# Reshaping a minibinder against bis(5'-nucleosyl)-tetraphosphatase

A phenylalanine on a loop of the target, bis(5'-nucleosyl)-tetraphosphatase [asymmetrical], was the landmark of this site. The second helix of an 85-residue minibinder lay against it, and also reached a tyrosine-glycine-glycine loop and a stretch of strand.

Target sequence: MSPRACGFIVFRRLRQQQQQRAAVEFLLLQTSYGGNHWTPPKGHVDPGENDLQTALRETHEEAGLGSEHLLLIPGFQHVMQYNVPKRNGGGVNLKTVVYLLAELKGGTEGQAVTLSHEHVAYRWCDVDEACCLAKFQEMQEALRSAHTTIVKEDEAGTLKK

Starting binder: DEFEDRFLKDFRYEWDDFSPDTYVEETFYYYYRNIQQNRKELEKSPEGQAFIDYFYKLVNMEELPTEEEMLELVLLYIKAYKAIQ

Structure prediction before any mutation:
């Protein structure tokens, strides 16, 4: 059984000039385990859940952000895979992590993050700082992909006006 | 650095609130990826080699590691990364 986790890359918009799309910040949570590493909210897919249900549940559990606080950005999905060890000399499994994309309603005035015991800190980061904190290439690629998606949608909206 | 000091302080708190199975599993996942990415640097020092050796000792055990064993692994991880800075 290959382990599967799902989460949200959550971003918020910084308030700026009315005609200018605001810079965005990504939510990273620092784990209480392992190397105290930084990732977006994510967790294991439970029996009977799909990826969206998992991402919503885990984001609520880990960051205190429920579906009412988030705008799903449709069409974004980033899949990353990497080997993880089996215990007791069992070799390795391929772990899959799927990130969906959501915007925090209300920007910097949106719902405040409330951490679970699984995390010791949170941080809102621009894309460069987020990639620095994330450290692993696969997560950096996911964050860059999310940022590109946001910029493309903003440019498309600007062009339609 | 500040996260290392905080991590050590928080370890016992998180062990009590976190399922030991889940804590061990997620820590092994992170340390495995970290070792695969940084093996060459880690192998250059006795501290790095000690971390790698102890990690695989714990991964290969049939029994779930104890709190003390996981704390020792975490301390070896911290020493290994100080040595390669």

All structures here were modeled, so read every effect on binding as a prediction rather than a measurement. Each design was built on, and compared with, the best one so far, called the template. Residues belong to the binder unless identified as the target's.

## 1. F7Q

F7Q greatly reduced predicted binding. In helix 1, F7 had rested against target N36. The glutamine variant could not be placed reliably, so lost ring packing is only a possible explanation.

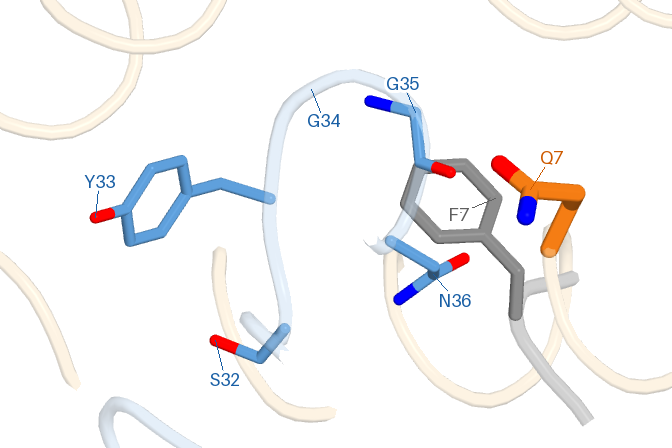
F7Q overlaid on the template's pose, with the old side chain gray, the new one orange, and target residues S32 to N36 blue. These views use one predicted model apiece and draw its polar contacts as dashes; some don't hold up in repeat predictions, and the text doesn't count them.

## 2. R33M

R33M was far inferior by the score. From helix 2, R33 had lain against target Y82 and F136 and formed a salt bridge with target E138. Methionine has no charge to offer that glutamate, which may explain the loss, although no dependable model of the complex emerged.

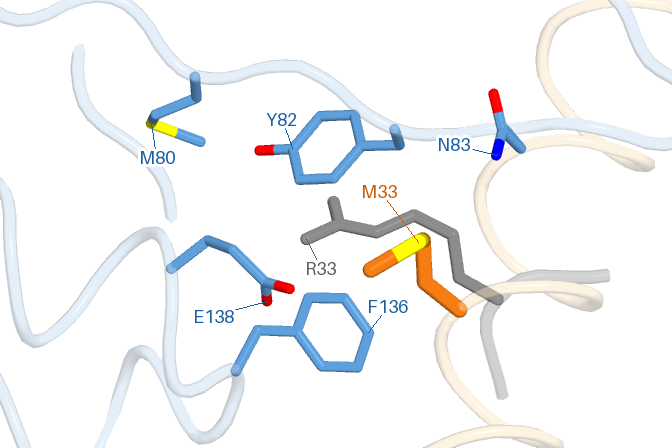
R33M beside target Y82, F136 and E138.

## 3. E14H+D17A+Y31K

With E14H+D17A+Y31K, predicted binding was sharply reduced. In helix 1, E14 had hydrogen-bonded to target S32 and D17 had touched target H117, while Y31 in helix 2 had bonded to the backbone of target G34. The variant's placement was uncertain, and no single change could be blamed.

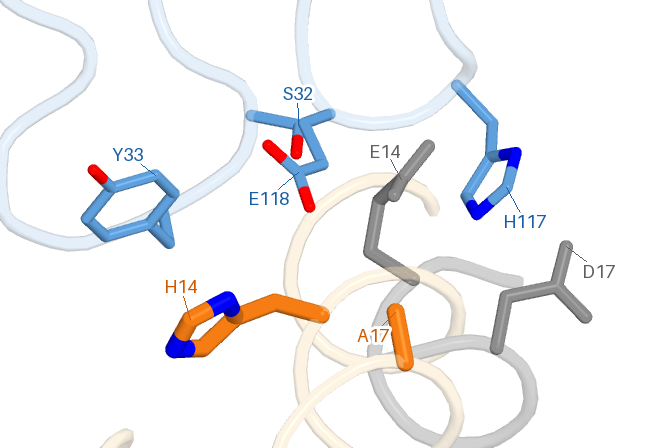
E14H and D17A near target S32, Y33, H117 and E118.

## 4. Y29E

Y29E improved predicted binding and entered the template. The helix 2 tyrosine had leaned on target V84, P85 and K95. Glutamate gave up the proline contact but added a salt bridge to target K95 and a hydrogen bond to target Y82. A carboxylate probably suited these polar partners better than a ring did. Elsewhere, Q37 gained a hydrogen bond to the backbone of target K135.

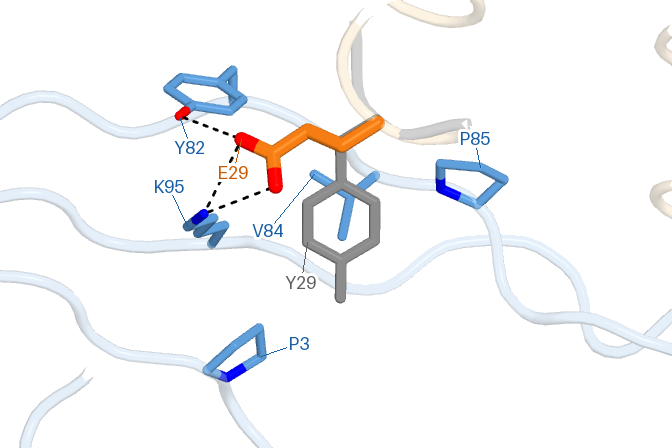
Y29E among target Y82, V84, P85 and K95.

## 5. E14G+D17N+F18M

E14G+D17N+F18M was far superior by the score, and all three changes were carried forward. Glycine nearly abandoned the glutamate's contact with target S32, while N17 settled against target H117, which D17 had only grazed in the template. In the following loop, M18 met target Y33 and E118 as phenylalanine had.

Other contacts formed too: D10 reached target N36, Y13 reached target V120, and Y31 recovered its bond to the backbone of target G34. Helix 1 may have seated more closely, but the credit could not be divided among the changes.

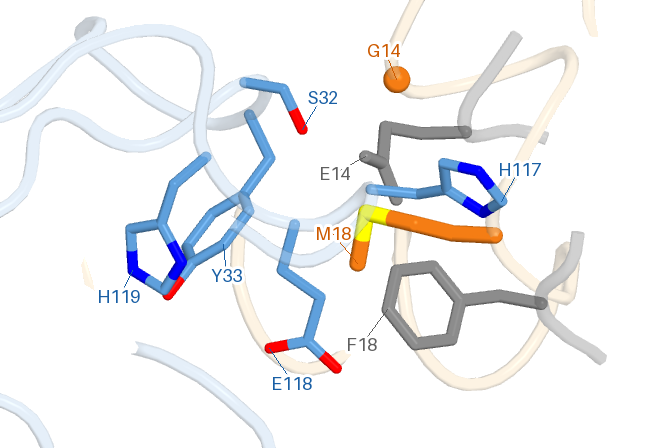
F18M and E14G with target S32, Y33, H117 and E118.

## 6. N34F

N34F left predicted binding essentially unchanged and was not kept. Both side chains merely brushed target F136 from helix 2, so the added ring apparently found no useful stacking.

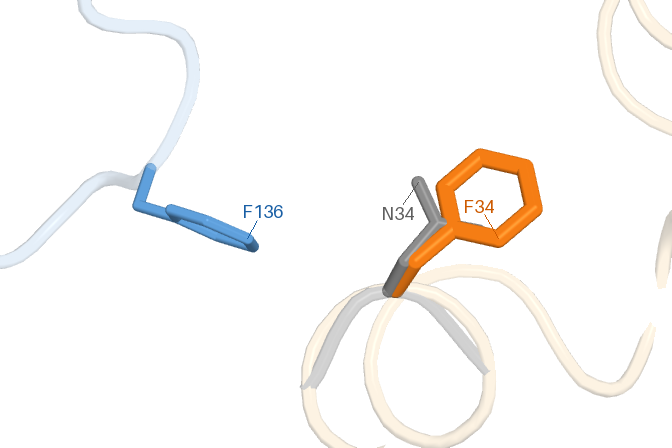
N34F near target F136.

## 7. G14D

G14D proved far inferior by the score. Where glycine had hardly met target S32, aspartate hydrogen-bonded to it and to the backbone of target Y33. However, F7 lost target G35, and D10 and Y13 lost target V120. The new bonds may have come at the expense of how helix 1 sat.

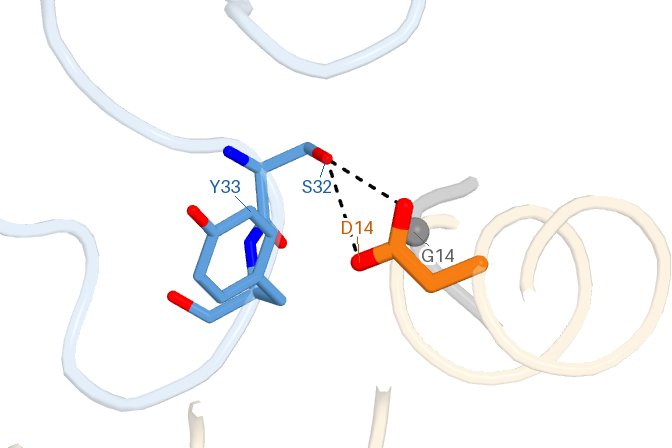
G14D beside target S32 and Y33.

## 8. F7Y+F11Y+L64K

Predicted binding was reduced by F7Y+F11Y+L64K. Y7 kept the contact with target N36 but lost target G35, and position 11 still only skimmed target S32. In a binder loop, K64 largely withdrew from target R87, where leucine had packed. Repulsion between those positive charges was plausible, though not isolated.

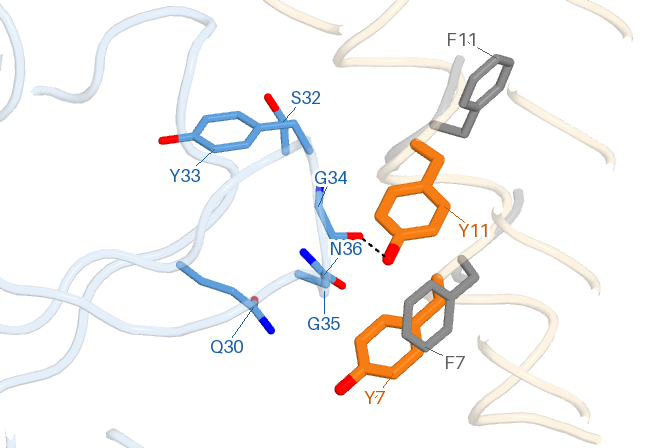
F7Y and F11Y near target S32, G35 and N36.

## 9. G14Y

G14Y was inferior by the score. Tyrosine reached much farther than glycine, contacting target S32, H117 and V120 and bonding to the histidine's backbone. Yet D10 lost target N36, and both D10 and Y13 again lost target V120. As with aspartate, filling this space seemed to displace neighboring contacts.

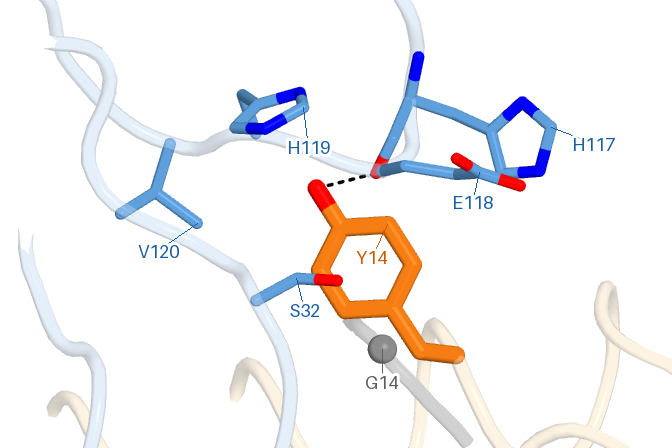
G14Y among target S32, H117 and V120.

## 10. F7Q+E26M+F28L

F7Q+E26M+F28L reduced predicted binding. Q7 hydrogen-bonded to the backbone of target G35 but left target N36. In helix 2, M26 and L28 retained their predecessors' partners, target Y33 and R87 respectively, while Y31 lost its bond to target G34. Weaker support for the target's glycine loop was one possible cause.

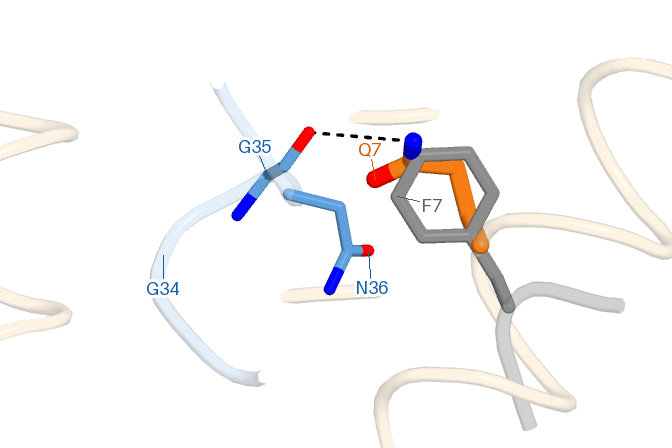
F7Q beside target G34, G35 and N36.

## 11. F7Y+E25H+E26L

By the score, F7Y+E25H+E26L was inferior. Y7 scarcely reached target G35 and N36, where phenylalanine had fitted closely. Position 25 stayed at the fringe of target H44, and L26 remained against target Y33. Y23 gained a bond to the backbone of target G34 as Y30 lost contact with that glycine, leaving the cause unresolved.

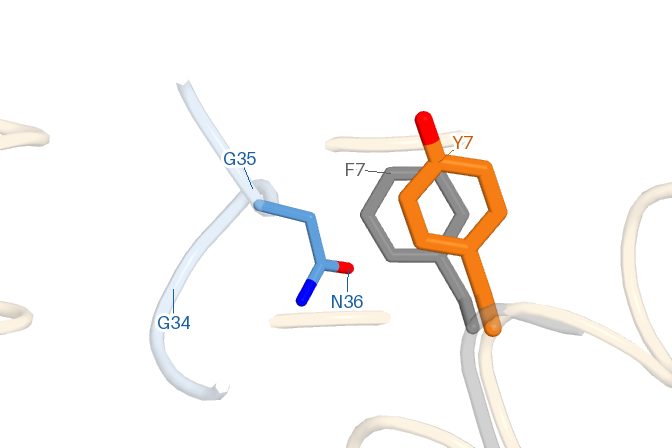
F7Y beside target G34, G35 and N36.

## 12. D10N

D10N was superior by the score and became the template. This helix 1 position kept its packing with target N36 and V120 and added a hydrogen bond to target N36. An amide can donate hydrogen bonds as well as accept them, which probably made it a better partner than the similarly sized carboxylate.

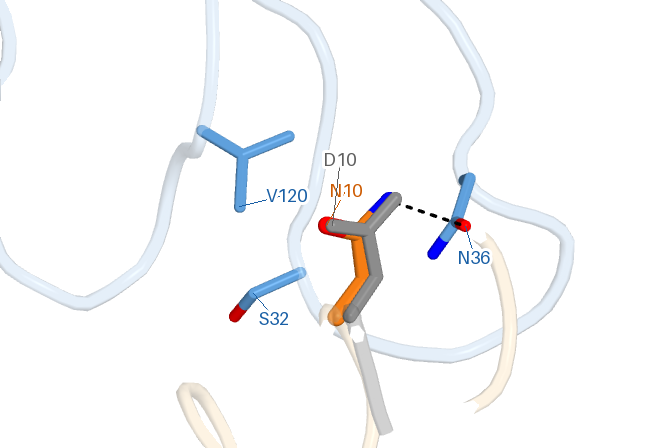
D10N with target S32, N36 and V120.

## 13. G14Q+Y31T+Q37M

G14Q+Y31T+Q37M greatly reduced predicted binding. Q14 pressed against target S32 and Y33, and M37 added target K135 to the existing contact with target F136. The short T31, however, lost tyrosine's packing and hydrogen bond at target G34. T27 also lost its bond to that glycine, and Y23 left target Y33, suggesting that the changes together loosened the hold on this loop.

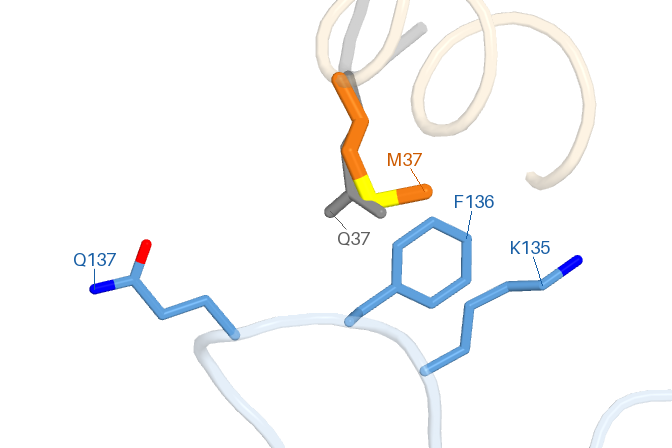
Q37M near target K135, F136 and Q137.

## 14. L64W

After L64W, predicted binding was about the same, and the template kept leucine. Tryptophan lay against target R87, which leucine only grazed in this template, but the extra contact brought no evident benefit.

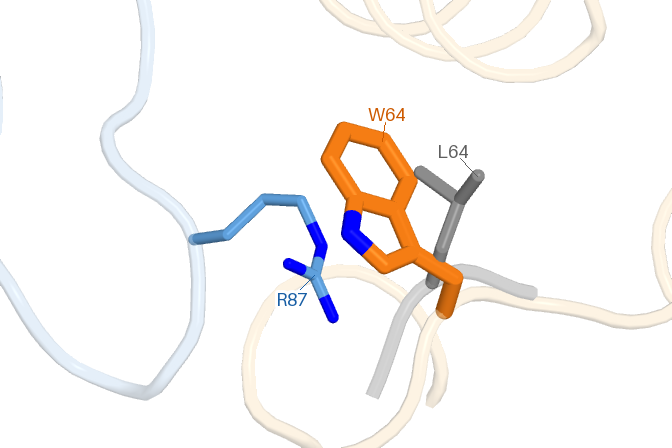
L64W beside target R87.

## 15. N17H+E62W+E63Q

N17H+E62W+E63Q was roughly level by the score and was not adopted. H17 preserved the contact with target H117, and in the loop after helix 3, W62 preserved that with target N88. The backbone hydrogen bonds from positions 62 and 63 to target R87 disappeared, so they either mattered little or were compensated.

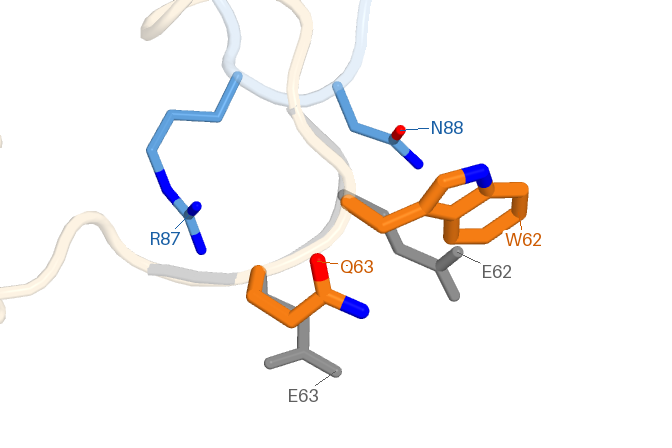
E62W and E63Q near target R87 and N88.

## 16. F7Q

On the current template, F7Q reduced predicted binding. Glutamine hydrogen-bonded to target N36 and the backbone of target G35, replacing phenylalanine's packing on both, and M18 lost target E118. With the change isolated, the likely reading was that polar bonds could not replace a snug nonpolar ring here.

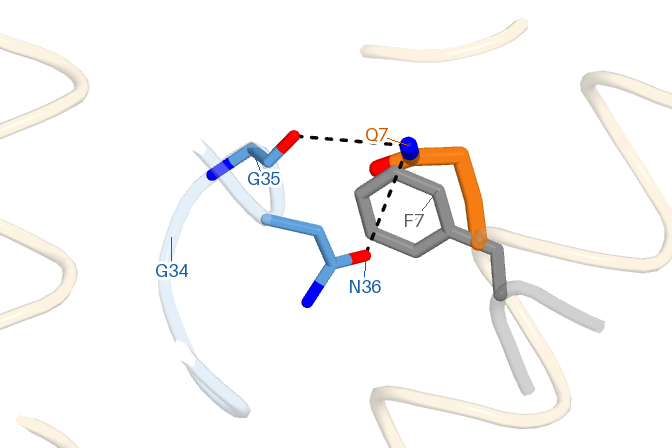
F7Q with target G34, G35 and N36.

## 17. E63G

E63G left predicted binding practically unchanged, so the template stood. The hydrogen bond to target R87 came from this position's backbone and survived removal of the side chain. Nearby, N60 gained contact with target G89 while E62 lost target N88.

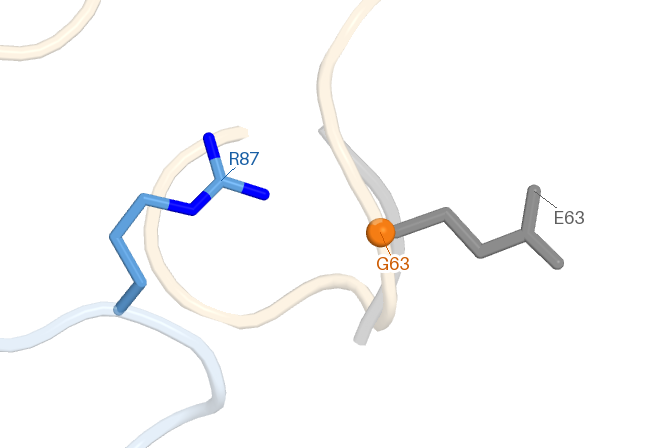
E63G beside target R87.

## 18. G14Y+E26M+R33M

G14Y+E26M+R33M was far inferior by the score. Y14 moved against target S32, Y13 lost target V120, and M26 stayed on target Y33. M33 still met target Y82 and F136 but lacked the salt bridge to target E138. G14Y and R33M had each been unfavorable alone, so both may have contributed.

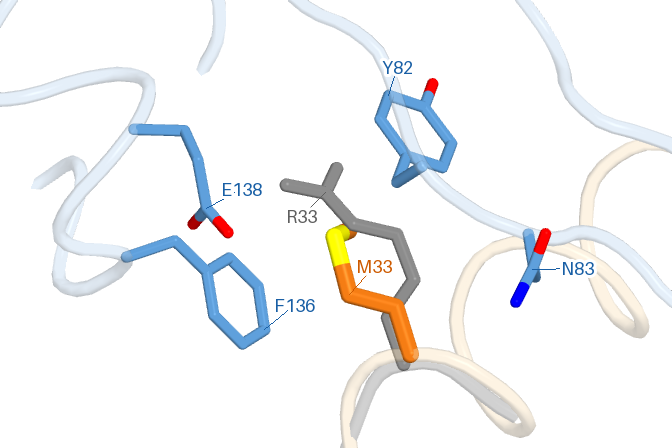
R33M among target Y82, N83, F136 and E138.

## The resulting binder

Design 12 was the best overall and far superior to the start by the score. It carried D10N+E14G+D17N+F18M+Y29E, and its interface was predicted with confidence.

Final sequence: DEFEDRFLKNFRYGWDNMSPDTYVEETFEYYYRNIQQNRKELEKSPEGQAFIDYFYKLVNMEELPTEEEMLELVLLYIKAYKAIQ

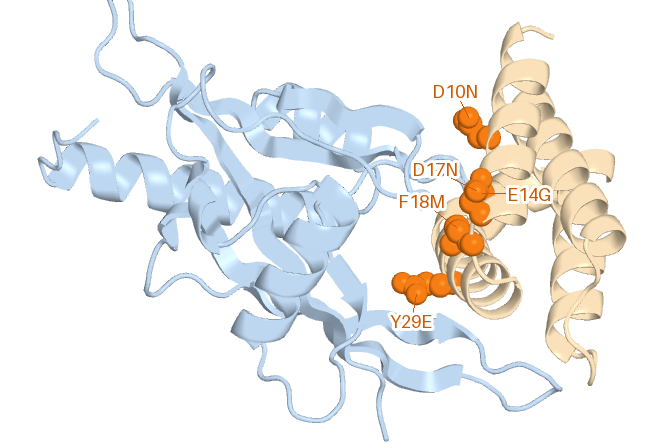
The final complex, with the target pale blue, the binder pale orange, and side chains that differ from the start as orange spheres.

## What this target wants from a binder

Helix 2 carried much of the modeled interface, and there the predictions favored complementary charges: glutamate at 29 for target K95 and Y82, and arginine at 33 for target E138 beside target F136. T27 and Y31 bonded to the backbone of target G34, and Y30 spanned from that loop to target F136, although none of these three was changed alone.

Along helix 1, the predictions favored phenylalanine at 7, a neutral amide at 10 and glycine at 14. N17 and M18 were favored only as part of a group with that glycine. Changes at 34, 62 and 63, or a larger side chain at 64, offered little.

The predictions argued against polar replacements for F7, removing the charge at 33 and, less certainly, replacing Y31. They also disfavored the side chains tried in place of G14, which made new contacts of their own while other binder residues lost theirs.